Single-residue variants of a nanobody designed against a rhodanese domain-containing protein

The starting design was a 124-residue nanobody (VHH), modelled against a helix and a nearby strand of a rhodanese domain-containing protein from the Luna-1 subcluster. All structures and effects on binding were computed with a model, and none was measured.

Target sequence, which may be one domain of the protein: MFVAVFSLGTLTACAASEPVDLASYAAIIDVRTVDEWNTGHLETAVLMDISDAAFASNLETLDKSANYYVYCRSGNRAGQAIEQMKKLGFTGTLTNGGSVEDASAATGLAIVQ

Starting nanobody sequence: EVQLLESGGGEVQPGGSLRLSCAASGFTLSDYPSSWYRQAPGKQREWVSTISTSGSTYYAESVKGRFTISRDNAKNTLYLQMSSLRAEDTAVYYCATPDIRGGFFSGPRLDYYWGQGTLVTVKP

Co-folded model of the target and the binder:
Amino acid sequence: MFVAVFSLGTLTACAASEPVDLASYAAIIDVRTVDEWNTGHLETAVLMDISDAAFASNLETLDKSANYYVYCRSGNRAGQAIEQMKKLGFTGTLTNGGSVEDASAATGLAIVQ
Amino acid sequence: EVQLLESGGGEVQPGGSLRLSCAASGFTLSDYPSSWYRQAPGKQREWVSTISTSGSTYYAESVKGRFTISRDNAKNTLYLQMSSLRAEDTAVYYCATPDIRGGFFSGPRLDYYWGQGTLVTVKP
């Protein structure tokens, strides 16, 4: 009953992730600190540190109808950034890519310095 | 060509007021968010205030309640009304707007056109 479905589904789900279609996103946003960025970040990403006093105003520079892929160290800050973006009227797809490592695996982009 | 020209700086006593202006040419200021930044001697440039295209205003905590950003679309000019000035407000003040020719993300960080700056000195 639940045991067989649970076991097979779990293994298949771990292997079944589809690559993210980068062409559909206007930007990949790293919301970590500059120190974290310097230890490694996704190639083509842009840094918008959520702890920056200007973070909310920096979001006003973005096209609010476009799609954004957002990552951080673990996904927590990316989720917080996405909630702020929604409150500021962003209407496109806002994807939480989790950690920089999760985002690298999902997008196929290298981690660079 | 895009140009931003700040004016209105000067010397002022603590508790005094100044109004900074930023005249924009080569583009329509109200089509983009516009910001004030400042740089004190020996320090990094820091964000002060932004007005969005829709007119929403944002302020750094250190200036909330004392500074007011505004825009006059007919004059294509950004303003910063500063009041209750303190010694720590001494800095060169810059206006800034996103550099749309290279896209907002022409590098790993937001890219801006900057003015030449106007000096505000609050006497000790």

Residues are numbered sequentially along each chain, without an antibody numbering scheme. All three binding loops (CDRs) met the target helix carrying A56, S57, N58, E60 and T61. In CDR1, P33 lay against target E60 and T61. In CDR2, T50 hydrogen-bonded to target S57, S52 touched target E60, and Y58 covered target A56, S57 and E60 while hydrogen-bonding to E60. Framework W47 rested on target A53, A54 and S57.

In CDR3, P98 met target T61, L110 met target N58 and T61, and F104 met target T61 and L62. This loop also reached the strand: F105 lay against target V46 and L62, while P108 formed a backbone hydrogen bond with target L47 and leaned on target W37 in another helix. Each candidate carried one change in the nanobody and was compared with the parent sequence, meaning the best design up to that point.

Changing G to E at position 107, in CDR3, gave a much lower predicted affinity. The glycine had only grazed target V46, and the candidate could not be placed reliably on the target. So slight a contact does not explain the loss, although glycine may have allowed a loop conformation that glutamate could not easily adopt.

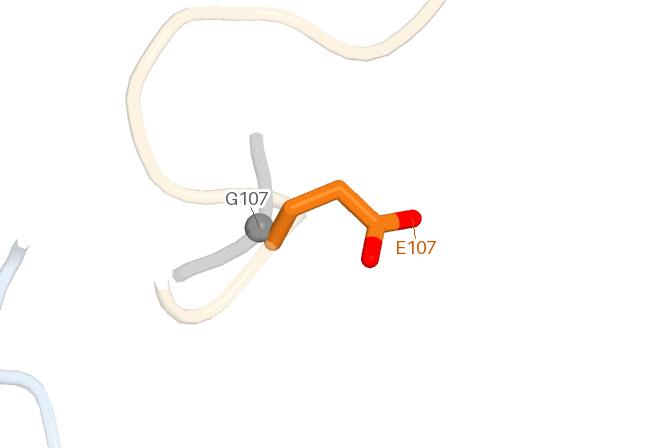
G to E at position 107, with no target residue near enough to draw; close-ups show the old side chain in gray, the new one in orange and target residues in blue. Only one of the repeated predictions is pictured each time, with dashes for its possible hydrogen bonds; the description keeps to bonds found in a majority of the models.

The candidate with P to T at position 98, also in CDR3, came out far behind in the prediction. Proline had rested against target T61, whereas threonine yielded no dependable model of the complex. Because the proline ring restricts the backbone, it may have helped to orient the base of CDR3 as well as supplying a nonpolar contact.

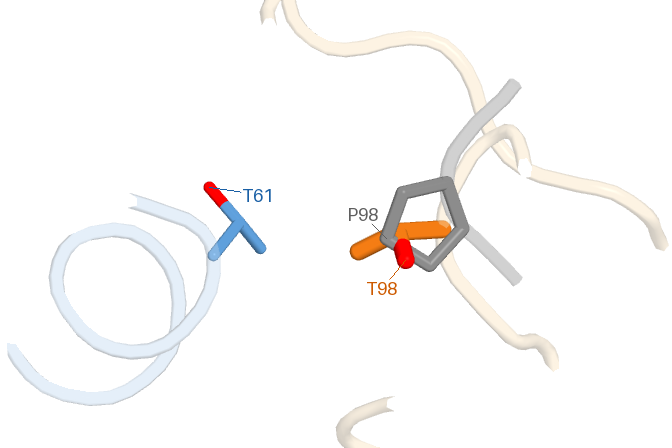
P to T at position 98, shown with target T61.

In CDR2, T to S at position 50 was computed to be strongly unfavorable. Threonine had both hydrogen-bonded to target S57 and fitted closely against it, and with serine the binding mode became uncertain. Serine retains the hydroxyl but lacks the methyl group, which suggests that the methyl filled space or held the hydroxyl in a useful orientation.

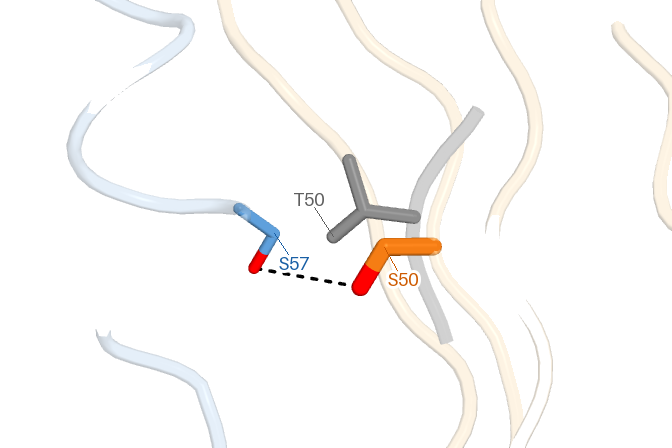
T to S at position 50, shown with target S57.

Predicted affinity was far lower with Y to W at position 112, in CDR3. The tyrosine had made only glancing contact with target N58 and T61, and no reliable complex was obtained with tryptophan. The larger double ring may have been hard to accommodate beside the helix, though the contacts did not establish a clash.

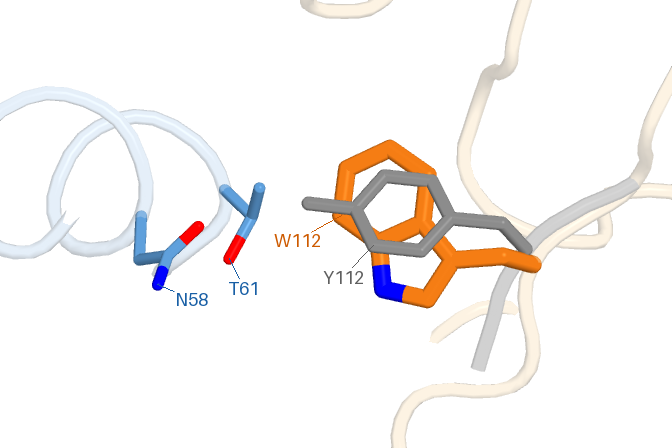
Y to W at position 112, overlaid on the parent's pose beside target N58 and T61.

With S to R at position 56, in CDR2, the candidate came out ahead in the prediction. Serine had made no consistent contact with the target, whereas arginine reached target L88, on a helix outside the central patch. The benefit plausibly came from length, since the methylene groups of arginine can lie against a leucine while its charged end stays in water. R56 was carried forward in the parent sequence.

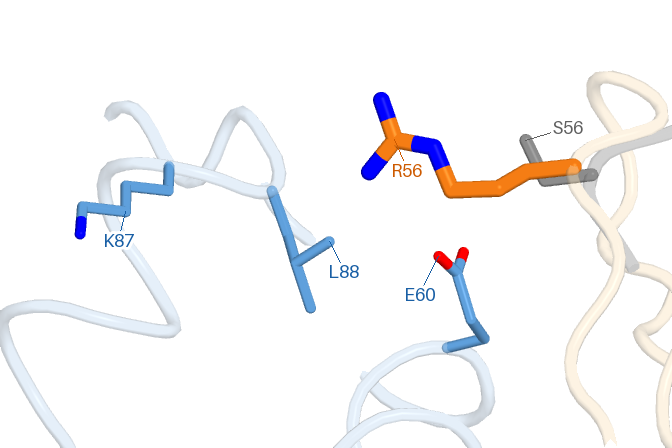
S to R at position 56, shown with target E60, K87 and L88.

Changing P to G at position 108, in CDR3, gave a much higher predicted affinity. Glycine gave up the contact that proline had made with target W37 but kept the backbone hydrogen bond to target L47, which requires no side chain. The contacts alone do not account for the gain. One possibility is that a more flexible backbone let the loop settle against the strand with less strain. G108 joined R56 in the parent sequence.

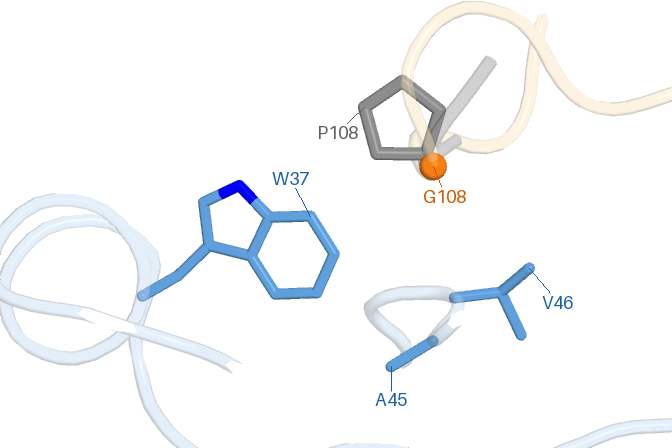
P to G at position 108, shown with target W37, A45 and V46.

The CDR2 change Y to E at position 58 was computed to be highly unfavorable. Tyrosine had spanned target A56, S57 and E60 and hydrogen-bonded to E60, and the glutamate candidate had no well-defined position on the target. Loss of the aromatic surface was a likely cause, perhaps compounded by a negative charge placed near target E60.

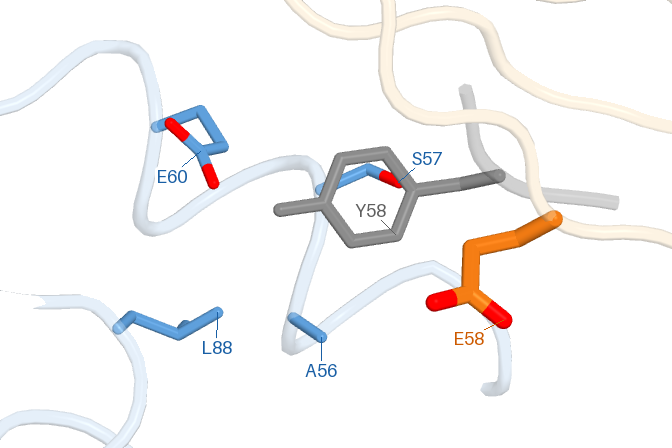
Y to E at position 58, shown with target A56, S57, E60 and L88.

A candidate carrying F to M at position 105, in CDR3, had a lower predicted affinity. Phenylalanine had bridged target V46 on the strand and target L62 in the loop after the helix, while methionine kept only the contact with V46. Both side chains are hydrophobic, so this patch appeared to prefer the breadth and rigidity of the ring to a slender, flexible chain.

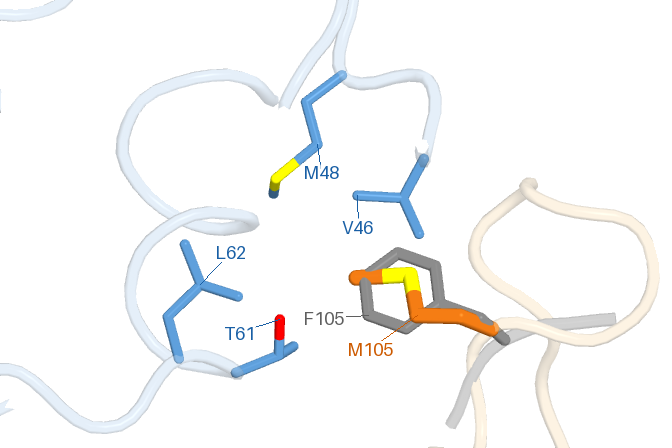
F to M at position 105, shown with target V46, M48, T61 and L62.

Changing S to L at position 52, in CDR2, put the candidate far behind in the prediction. The small serine had sat against target E60, and with leucine the model found no trustworthy arrangement. A branched, nonpolar side chain probably suited neither the available space nor the charged neighbor.

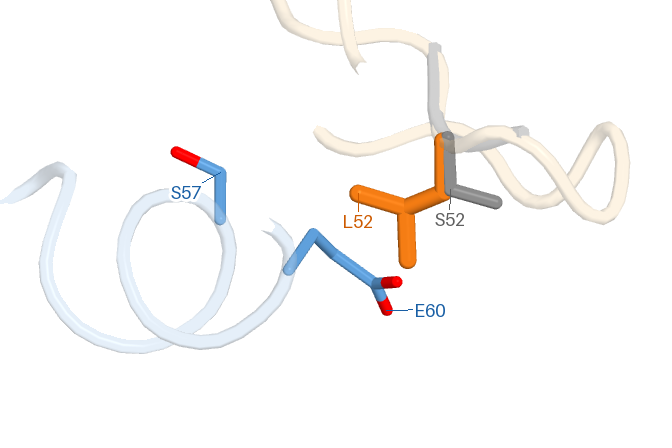
S to L at position 52, overlaid on the parent's pose beside target S57 and E60.

In CDR1, P to R at position 33 lowered predicted affinity sharply. Proline had fitted against target E60 and T61, and the arginine candidate could not be positioned with confidence. Although arginine can pair with a glutamate such as target E60, the result suggested that a compact shape or a constrained backbone mattered more here than complementary charge.

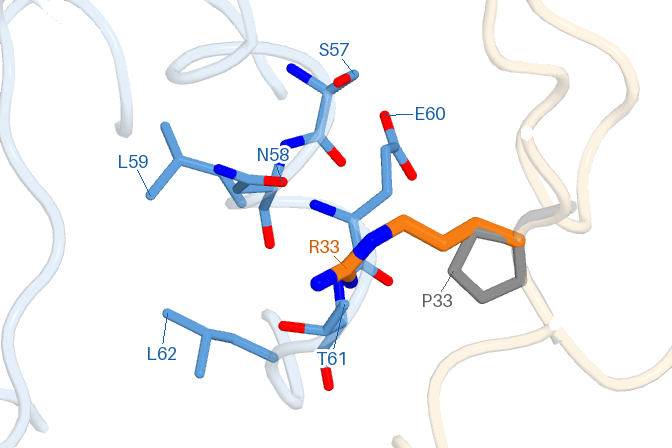
P to R at position 33, overlaid on the parent's pose beside target residues S57 through L62.

The candidate with Y to S at position 58 fell far behind the parent sequence in the prediction. No dependable interface replaced the tyrosine's contacts with target A56, S57 and E60. Serine adds no charge, so repulsion could not be the whole explanation for the sensitivity of this CDR2 position. Its short side chain presumably could neither cover the helix nor bring a hydroxyl to target E60.

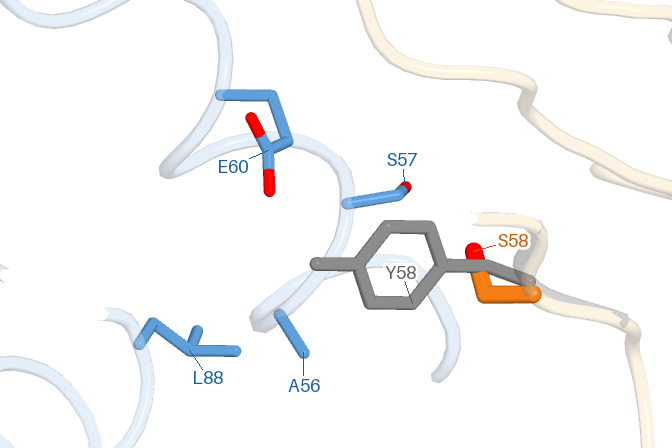
Y to S at position 58, overlaid on the parent's pose beside target A56, S57, E60 and L88.

A change of S to P at position 52 was computed to be strongly unfavorable. Proline still contacted target E60, as serine had, but the nearby hydrogen bond between binder T50 and target S57 disappeared. Proline may have distorted CDR2 enough to displace T50. Together with the leucine result, this pointed to a preference for a small, polar residue that leaves the loop undisturbed.

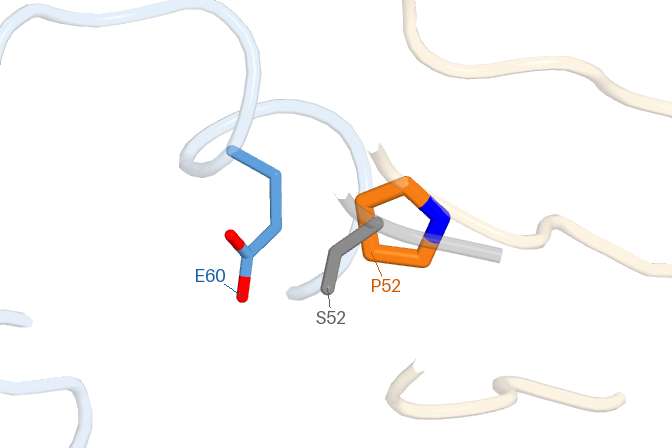
S to P at position 52, shown with target E60.

Predicted affinity was much lower after the change of R to G at position 109, in CDR3. In the parent sequence, arginine lay against target L47, whereas glycine made no lasting contact with the target. Losing that side-chain support on the strand was a likely cause. The change also produced consecutive glycines at binder positions 107 to 109, which may have left the loop too mobile.

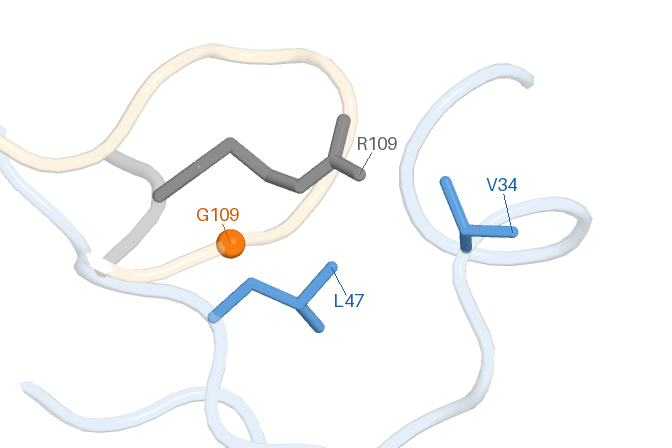
R to G at position 109, shown with target V34 and L47.

With Y to N at position 58, the candidate came out far behind in the prediction. Its placement was unresolved, in contrast to the close fit of tyrosine along target A56, S57 and E60. Asparagine can donate a hydrogen bond, but it probably lacked the reach and surface area to stand in for the ring in CDR2.

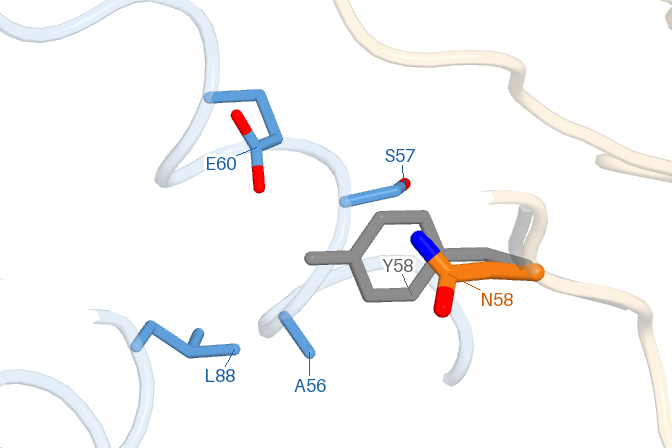
Y to N at position 58, overlaid on the parent's pose beside target A56, S57, E60 and L88.

The CDR3 change Y to F at position 112 was computed to be favorable. In this parent sequence the tyrosine hydrogen-bonded to target N58, while phenylalanine only brushed that residue. The gain was therefore not evident from the contacts, but the bond may have returned less than it cost to remove the hydroxyl from water. Given the earlier tryptophan result, a single nonpolar ring seemed to fit best. F112 was retained alongside R56 and G108.

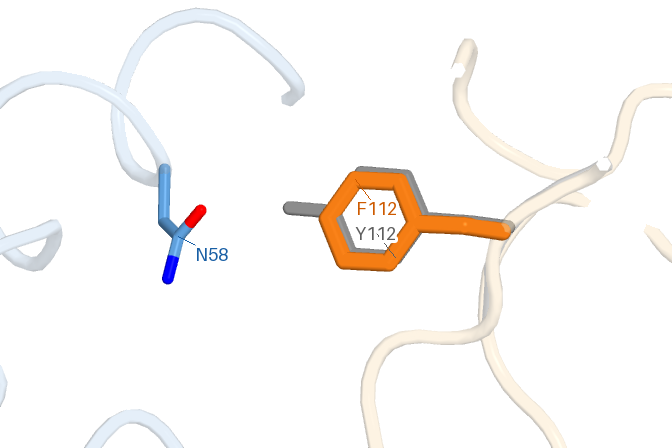
Y to F at position 112, shown with target N58.

Changing P to S at position 98 gave a lower predicted affinity. The close contact between proline and target T61 dwindled to a marginal one with serine. The loss was milder than with threonine, although the two candidates had different parent sequences. Both results were consistent with a role for the rigid, nonpolar ring at the base of CDR3.

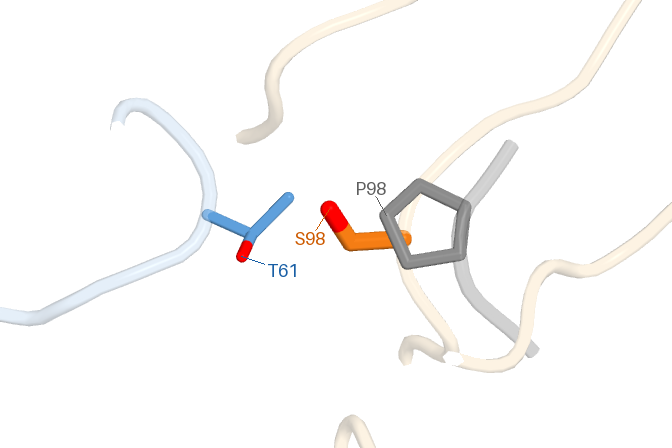
P to S at position 98, shown with target T61.

For Y to Q at position 58, predicted affinity was far lower. The tyrosine's fit over target A56, S57 and E60 gave way to a complex that could not be modelled reliably. Glutamine is longer than asparagine and lacks the charge of glutamate, yet neither property was enough. All the replacements tried here removed the aromatic ring together with its hydroxyl, so their separate contributions remained unknown.

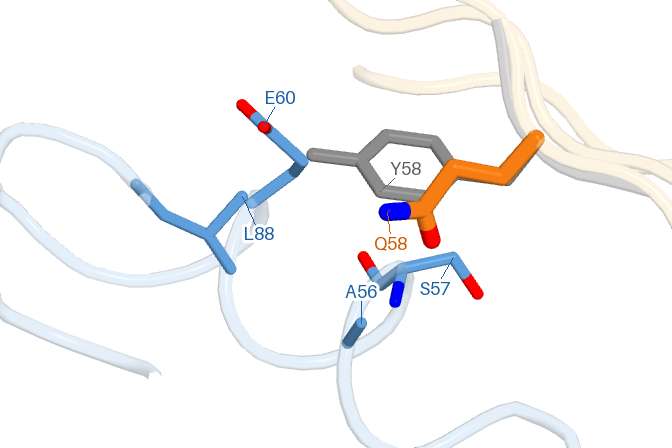
Y to Q at position 58, overlaid on the parent's pose beside target A56, S57, E60 and L88.

The best design overall combined S to R at position 56, P to G at position 108 and Y to F at position 112. It came out far ahead of the starting design in the prediction, and its interface was modelled with confidence.

Final nanobody sequence: EVQLLESGGGEVQPGGSLRLSCAASGFTLSDYPSSWYRQAPGKQREWVSTISTSGRTYYAESVKGRFTISRDNAKNTLYLQMSSLRAEDTAVYYCATPDIRGGFFSGGRLDFYWGQGTLVTVKP

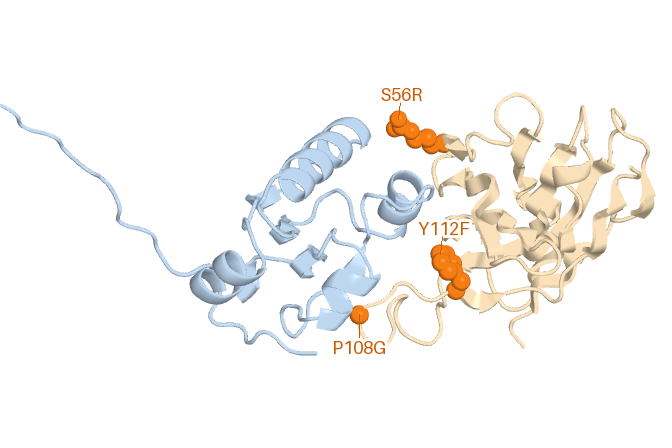
The final complex, with the target in pale blue, the nanobody in pale orange and the side chains that differ from the starting design as orange spheres.

Taken together, the predictions favored a binder that fitted closely to the target helix from A56 to T61. That fit called for tyrosine at binder position 58 to cover the helix and hydrogen-bond to target E60, threonine at 50 against target S57, a small serine at 52, and compact prolines at 33 and 98 beside target T61. Binder W47, F104 and L110 also formed part of this surface but were not varied. At the margins, the predictions preferred a long arginine at binder position 56, reaching target L88, and phenylalanine at 112.

Along the target strand, the predictions favored an aromatic binder F105, which in the final design met target V46, M48 and L62. They also favored glycines at binder positions 107 and 108, with the backbone of 108 bonded to target L47 and the side chain of binder R109 lying against the same leucine. The changes to avoid in the binder were nonaromatic polar residues at 58, added bulk at 33, 52, 107 or 112, proline at 52 or 108, small hydroxyl-bearing residues at 98, and smaller side chains at 50, 105 or 109.